# Mutating a nanobody against an HTH iclR-type domain-containing protein

The target was an HTH iclR-type domain-containing protein from Burkholderiales.

Target sequence: MHKPIAHQIDAYVVDTLMADLCGHDRRPSAFLVYLCLACEAQRRRAEAVPLSLQEIATRTGLAKSTVQTAIRHLKRRGLLDADQVATTAAPLRRVVMPWRDS

Starting nanobody, numbered sequentially along the chain: EVQLVESGGGLVQPGGSLRLSCAASGFISRFYAIGWFRQAPGQEREFVALIYMRSGDGDYSDSARGRFTISRDNAKNTVYLQMNSLKPEDTGVYFCAASKDPGVFGAEYYKYWGQGTQVTVSS

A model of the two together, with the target as the first chain:
């Protein structure tokens, strides 16, 4: 049995953003996609991560169309930047954490 | 330092319109959101509308949706609230507020506040 790997996610995500996206926005899929991207950004120690719609769908268990809708919502909320031009097949997705800028 | 100054309040009859302005002394693009709250006497501040600075899209309270429109002019560093079809229950002091954080529907998440402008809707 290998040792479990922990993700360190800002308390703000769980304590504030979850209720905001799931409750106020009625968009729990947007929260799941945000969490997926934030965890990958932490793993890579990078703000922009190369994940396709299909990869996000596989990791979250969501339909690809649901992931696409969630990404549009996150961009609307300013929690995800516009996709950066990539030289490969996967778009670079920049996770925005506004609470860290003070 | 950021200062927010509201203007455009006044006395108006039911069904009338007002446009509120929130002028900022700093760059409004530095904020996550700028919003409007209102407060009737003896009540807590109530969310009315906000604009997300990154996208330019707005969100509204149920009471404001369909009647109020939030917008911005980045060149003038100003956010506007167009209020149409005003009702007596819209009466109160309207505050402009700014937040750097995504939790934007409660007043407790906004760290920067204007002084307020009075809106009175009565016959």
């Amino acid at each position: 049995m290998h040792k479990p790997i922990a993700h360190q996610i800002d308390a703000y995500v769980v304590d504030t953003l979850m209720a905001d996206l799931c409750g106020h926005d009625r968009r729990p899929s947007a929260f799941l996609v945000y969490l997926c991207l934030a965890c990958e950004a932490q793993r890579r120690r990078a703000e922009a991560v190369p994940l396709s719609l299909q990869e996000i769908a596989t990791r979250t268990g969501l339909a690809k169309s649901t992931v696409q809708t969630a990404i549009r919502h996150l961009k609307r909320r300013g929690l995800l930047d516009a996709d950066q031009v990539a030289t490969t097949a996967a778009p670079l997705r920049r996770v925005v954490m506004p609470w860290r800028d003070s | 330092e950021v200062q927010l100054v509201e203007s455009g309040g006044g006395l108006v009859q039911p069904g009338g319109s007002l446009r509120l302005s929130c002028a900022a002394s700093g760059f409004i693009s530095r904020f996550y959101a700028i919003g409007w709250f209102r407060q009737a006497p003896g009540q807590e501040r109530e969310f009315v509308a906000l604009i997300y600075m990154r996208s330019g899209d707005g969100d509204y309270s149920d009471s404001a949706r369909g009647r109020f429109t939030i917008s911005r002019d980045n060149a003038k560093n100003t956010v506007y609230l167009q209020m149409n079809s005003l009702k007596p229950e819209d009466t109160g002091v309207y505050f402009c507020a700014a937040s750097k954080d995504p939790g934007v529907f409660g007043a407790e998440y906004y760290k920067y506040w204007g002084q307020g402008t009075q809106v009175t809707v009565s016959s």

All structures and binding outcomes here were computed, and none was measured.

## 1. R54Y+F105Q

From the prediction, it seemed that R54Y+F105Q left affinity lower than in the starting design, which remained the current lead. Binder R54, in CDR2, had formed a salt bridge with target D81 and rested against G78 and V96. Binder F105, in CDR3, had covered target D20 and H24. The candidate could not be placed reliably, and losing either the charge or the phenyl ring might have been responsible.

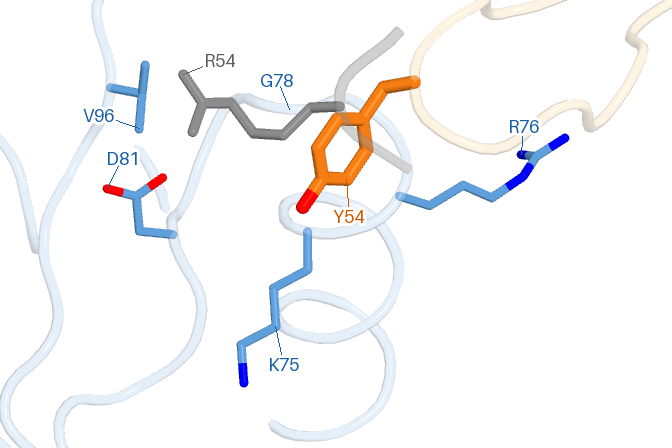
R54Y near target G78, D81 and V96, with the old side chain gray, the new one orange and target residues blue. The close-ups each come from a single predicted structure, whose polar contacts are dashed; the description keeps to bonds found in a majority of the models.

## 2. Y32G+F105T

In terms of predicted binding, Y32G+F105T was a step backward from the current lead. Binder Y32, in CDR1, had hydrogen-bonded to the side chain and backbone of target R77 and lain against G78 and P98. Glycine offered no side chain for those contacts, while threonine shortened the reach of binder position 105. No dependable pose emerged, and the two effects could not be separated.

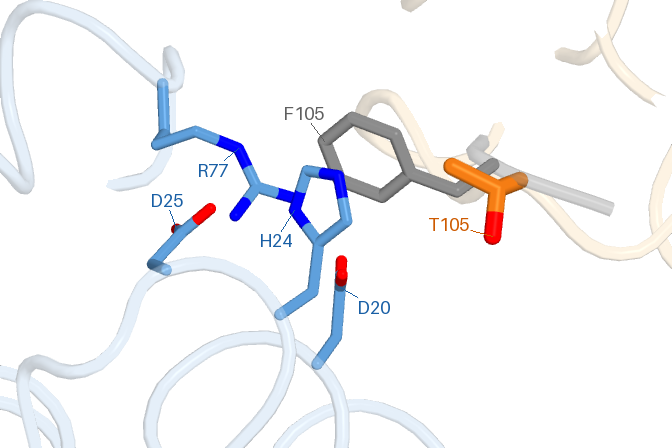
F105T beside target D20, H24, D25 and R77.

## 3. Y32W

In silico, Y32W was expected to leave affinity about the same, and it was not kept. Tryptophan retained the hydrogen bond to the backbone of target R77 and extended the packing to L79 and V96, but lost the bond to the R77 side chain. The wider nonpolar contact may have roughly offset the missing polar one.

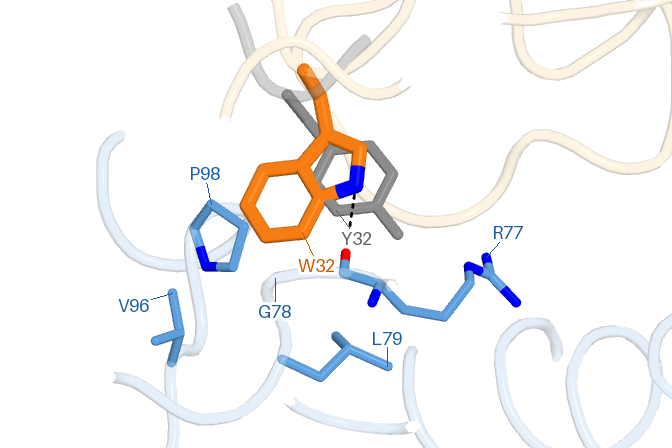
Y32W among target R77, G78, L79, V96 and P98.

## 4. R54K+F105Y

Candidate R54K+F105Y, modelled against the target, showed a loss in affinity and was dropped. Both mutations were conservative, preserving the positive charge that had faced target D81 and the ring that had met D20 and H24. Lysine's shorter reach or tyrosine's added hydroxyl might have fitted poorly, but without a reliable pose the cause stayed open.

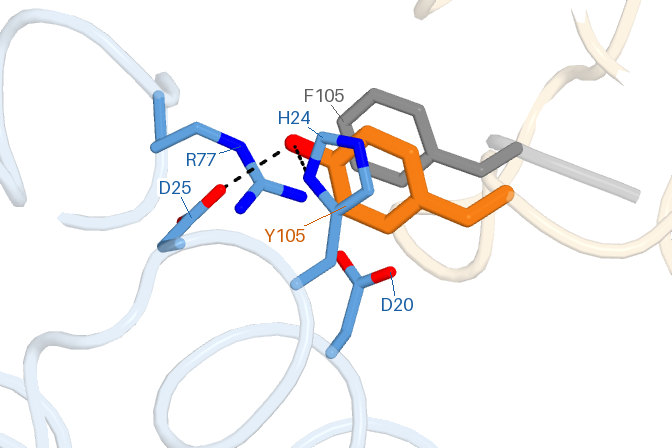
F105Y beside target D20, H24, D25 and R77.

## 5. P102W+G103W

According to the prediction, P102W+G103W bound the target far worse than the current lead. Binder P102, in CDR3, had nestled among target Y12, L79, P98 and W99, with its backbone hydrogen-bonded to R77. The backbone of binder G103 had bonded to target Y12. Adjacent tryptophans plausibly overcrowded this site, although the candidate's placement was too uncertain to show it.

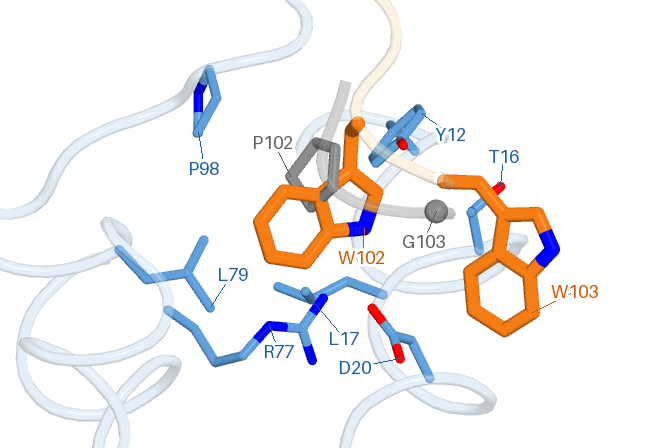
P102W+G103W with target Y12, T16, R77, L79 and P98.

## 6. Y52D+D59R

It appeared that Y52D+D59R left computed affinity much lower, so the current lead stood. In CDR2, binder Y52 had packed against and hydrogen-bonded to target R77, while binder D59 had formed a salt bridge with target R76, despite lying near the like-charged D25. The mutations removed the ring and put a positive charge where R76 had found an acidic partner. Either could have hurt, and no trustworthy pose was obtained.

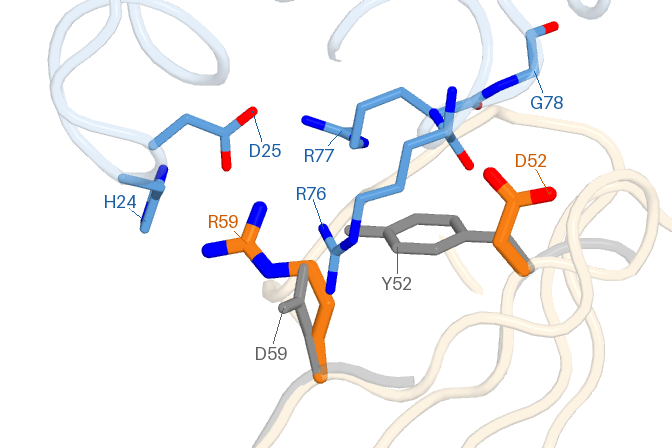
Y52D+D59R laid onto the earlier design's pose, with target H24, D25, R76 and R77.

## 7. S55W+P102Y

For modelled binding, S55W+P102Y was a setback relative to the current lead. Binder S55, in CDR2, had touched target R76 and hydrogen-bonded to its backbone, and binder P102 had fitted against target Y12 and W99. Both compact residues became bulky aromatics. Crowding was a reasonable guess, but the complex was too poorly defined to locate it.

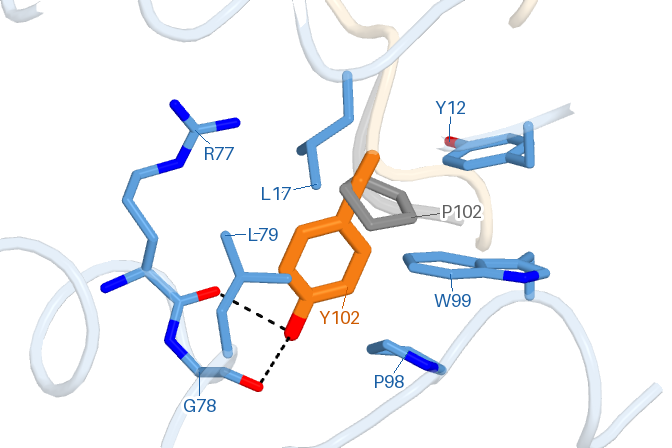
P102Y among target Y12, L17, L79, P98 and W99.

## 8. Y52W+P102M

In silico, Y52W+P102M was expected to lower affinity, and it was set aside. Tryptophan kept binder position 52 aromatic but lacked the hydroxyl that tyrosine could offer target R77. Methionine kept binder position 102 nonpolar but was longer and more flexible than proline. With no convincing pose, the result only suggested that shape mattered at one or both sites.

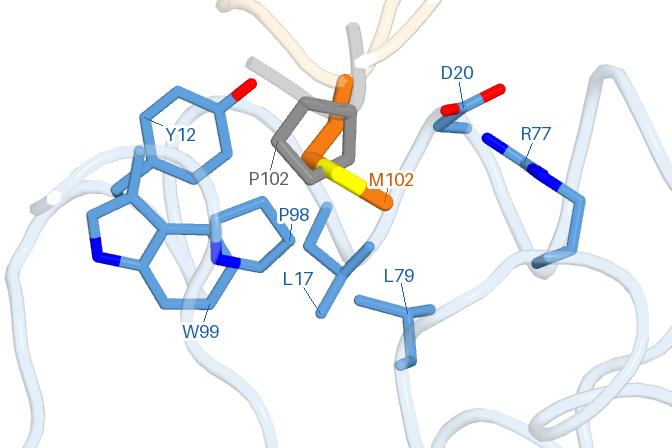
P102M among target Y12, L17, L79, P98 and W99.

## 9. D101V+P102F

Candidate D101V+P102F registered a predicted loss in affinity against the current lead. Binder D101 and P102 had both leaned on target Y12, and their replacements could not be positioned with confidence. Another large residue at binder position 102 had thus accompanied a decline, consistent with limited room there, though each had come with a second mutation.

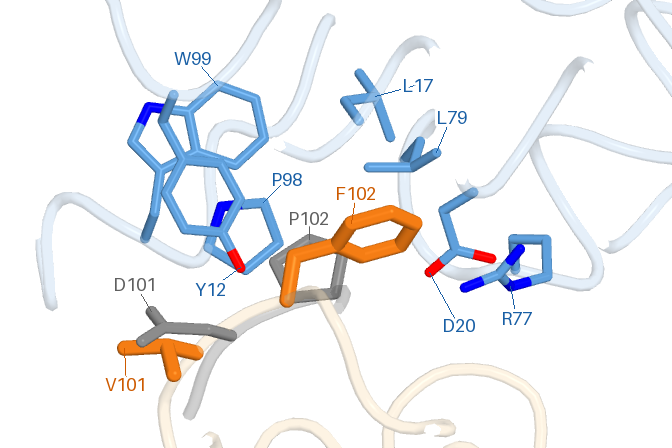
D101V+P102F with target Y12, L17, R77, P98 and W99.

## 10. F105Q

According to the prediction, F105Q bound the target worse than the current lead, and it was not retained. This isolated a mutation from the first candidate and showed that it was unfavorable even without R54Y. The pose was again uncertain, but a flexible, polar amide probably could not replace the flat surface that phenylalanine had presented to target D20 and H24.

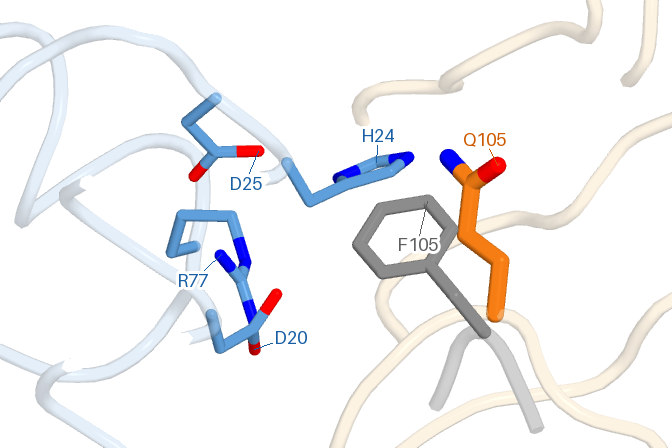
F105Q beside target D20, H24, D25 and R77.

## 11. G103K

It seemed that G103K left predicted affinity much higher, and this candidate became the current lead. Binder position 103 gave up its backbone hydrogen bond to target Y12, and the new lysine lay against T16 on a target helix. Elsewhere, binder D101 gained a hydrogen bond to target Y12, and binder Y52 came against target R76. Binder D59 no longer sat close to the like-charged target D25, while binder F105 lost contact with target D20.

Lysine's slender chain probably supplied packing that glycine could not, and its charge may have suited the nearby target D20, although no salt bridge appeared. Part of the benefit may have come from the wider rearrangement.

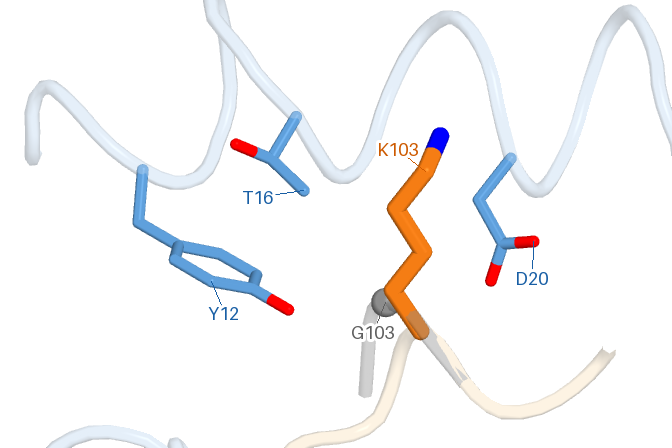
G103K beside target Y12, T16 and D20.

## 12. R30Y+P102V

In terms of computed binding, R30Y+P102V was an improvement over the current lead, and both mutations were carried forward with G103K. In CDR1, binder R30 had hydrogen-bonded to the backbone of target S102, whereas tyrosine only grazed target D101. Binder V102 kept proline's contacts with target Y12, R77 and W99, traded P98 for L17, and added a hydrogen bond from its backbone to Y12.

Nearby, binder K100 gained hydrogen bonds to the backbone of target P98 and R100, and binder K103 reached target D20, while binder D101 stopped packing against target Y12. Valine, compact like proline but with a free backbone NH, may have let the loop settle more favorably. Neither mutation was tested alone, so neither could take the credit.

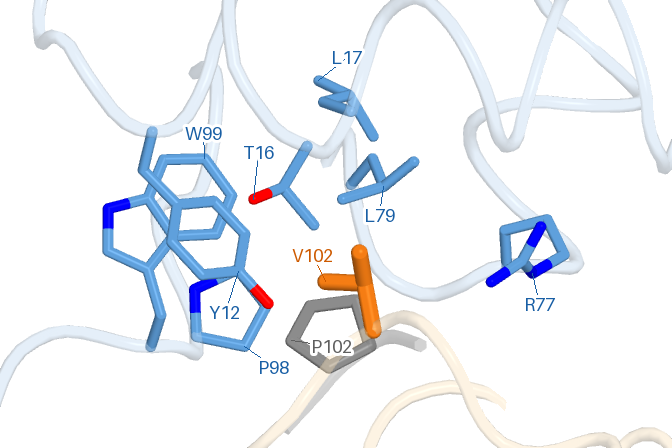
P102V among target Y12, L17, R77, P98 and W99.

## 13. D57Q+S99T

In silico, D57Q+S99T was expected to raise affinity, and the pair joined the current lead. Binder D57, in CDR2, had formed a salt bridge with target R76 in the starting design but by this stage only rested against it, as glutamine then did. Binder position 99, in CDR3, made no persistent target contact as serine or threonine. The contacts did not explain the gain.

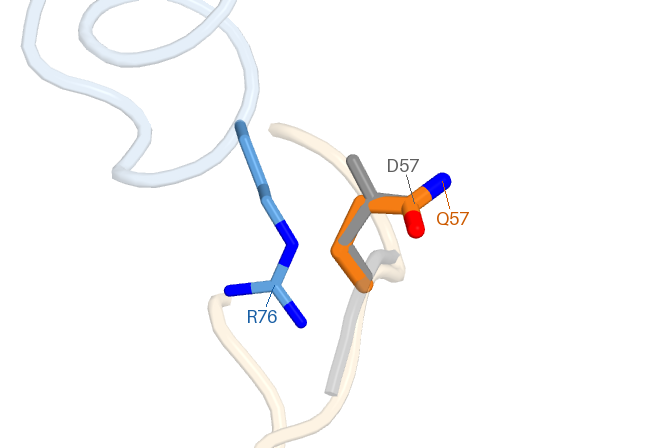
D57Q beside target R76.

## 14. D59W+K100W

Candidate D59W+K100W, modelled against the target, showed a large loss in affinity and was discarded. The salt bridge from binder D59 to target R76 gave way to a glancing contact. Binder K100 had bonded to the backbone of target P98 and R100 and lain against W99, whereas tryptophan rested on target D101 and S102. A hydrogen bond between binder Y30 and target D101, present in the current lead, also disappeared. Aromatic bulk was apparently a poor substitute for these polar interactions, though each mutation's share was unknown.

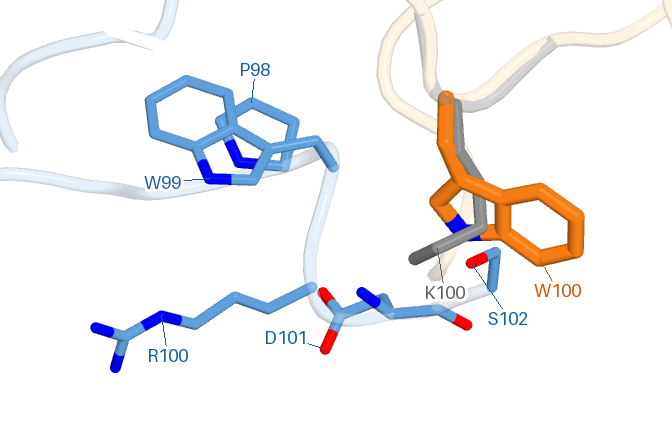
K100W with target P98, W99, R100, D101 and S102.

## 15. Y30G+S55Y

According to the prediction, Y30G+S55Y bound far worse than the current lead. Glycine at binder position 30 lost the hydrogen bond to target D101. Tyrosine at binder position 55 abandoned serine's contacts with target R76 and instead bonded to D81 and the backbone of A82. Binder K100 also lost its hold on target P98, W99 and R100. The new bonds evidently did not compensate for these losses, which could not be assigned to one mutation.

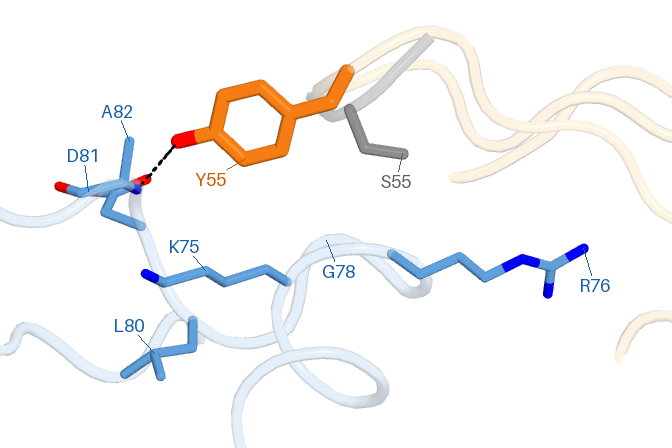
S55Y with target K75, R76, D81 and A82.

## 16. Y52P

It appeared that Y52P left modelled affinity much lower, and the current lead was unchanged. Proline still touched target R77 but lost tyrosine's hydrogen bond to it, while binder Y32 regained contact with target G78. The missing bond, the smaller surface or proline's constraint on the CDR2 backbone could each have contributed. The result agreed with the declines in the paired candidates containing Y52D and Y52W.

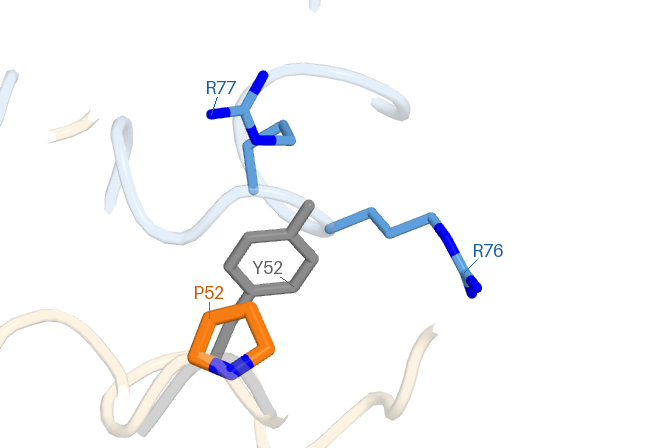
Y52P beside target R76 and R77.

## The resulting design and what the target favored

The best design overall was candidate 13, which carried R30Y+D57Q+S99T+P102V+G103K. It had a confidently modelled interface and was predicted to bind far better than the starting nanobody.

Final sequence: EVQLVESGGGLVQPGGSLRLSCAASGFISYFYAIGWFRQAPGQEREFVALIYMRSGQGDYSDSARGRFTISRDNAKNTVYLQMNSLKPEDTGVYFCAATKDVKVFGAEYYKYWGQGTQVTVSS

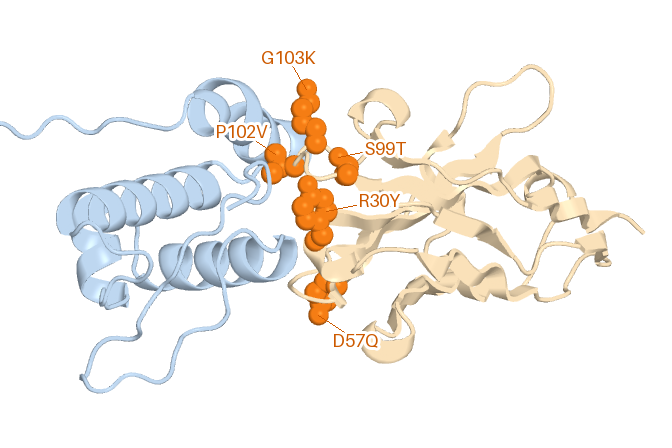
The whole final complex, with the target pale blue, the binder pale orange and the side chains that differ from the start as orange spheres.

Around target R76 and R77, the predictions favored aromatic and polar partners: binder Y32 and Y52 for R77, and a small S55, a neutral Q57 and an acidic D59 for R76. Binder position 32 also tolerated tryptophan. Binder R54 supplied a positive charge for target D81, and binder Y30 a hydrogen bond for target D101.

In CDR3, the clearest preference was for lysine at binder position 103, against target T16 and D20. The predictions also favored a compact, nonpolar V102 among target Y12, L17 and W99. These were flanked by binder K100 bonding to the target's backbone, binder D101 bonding to target Y12, and binder F105 covering target H24.

The mutations most clearly disfavored were Y52P and F105Q. Evidence from paired mutations, which was less certain, also argued against large residues at binder positions 55 and 102, tryptophan at 100 or 103, glycine at 30 or 32, and replacing R54 or D59.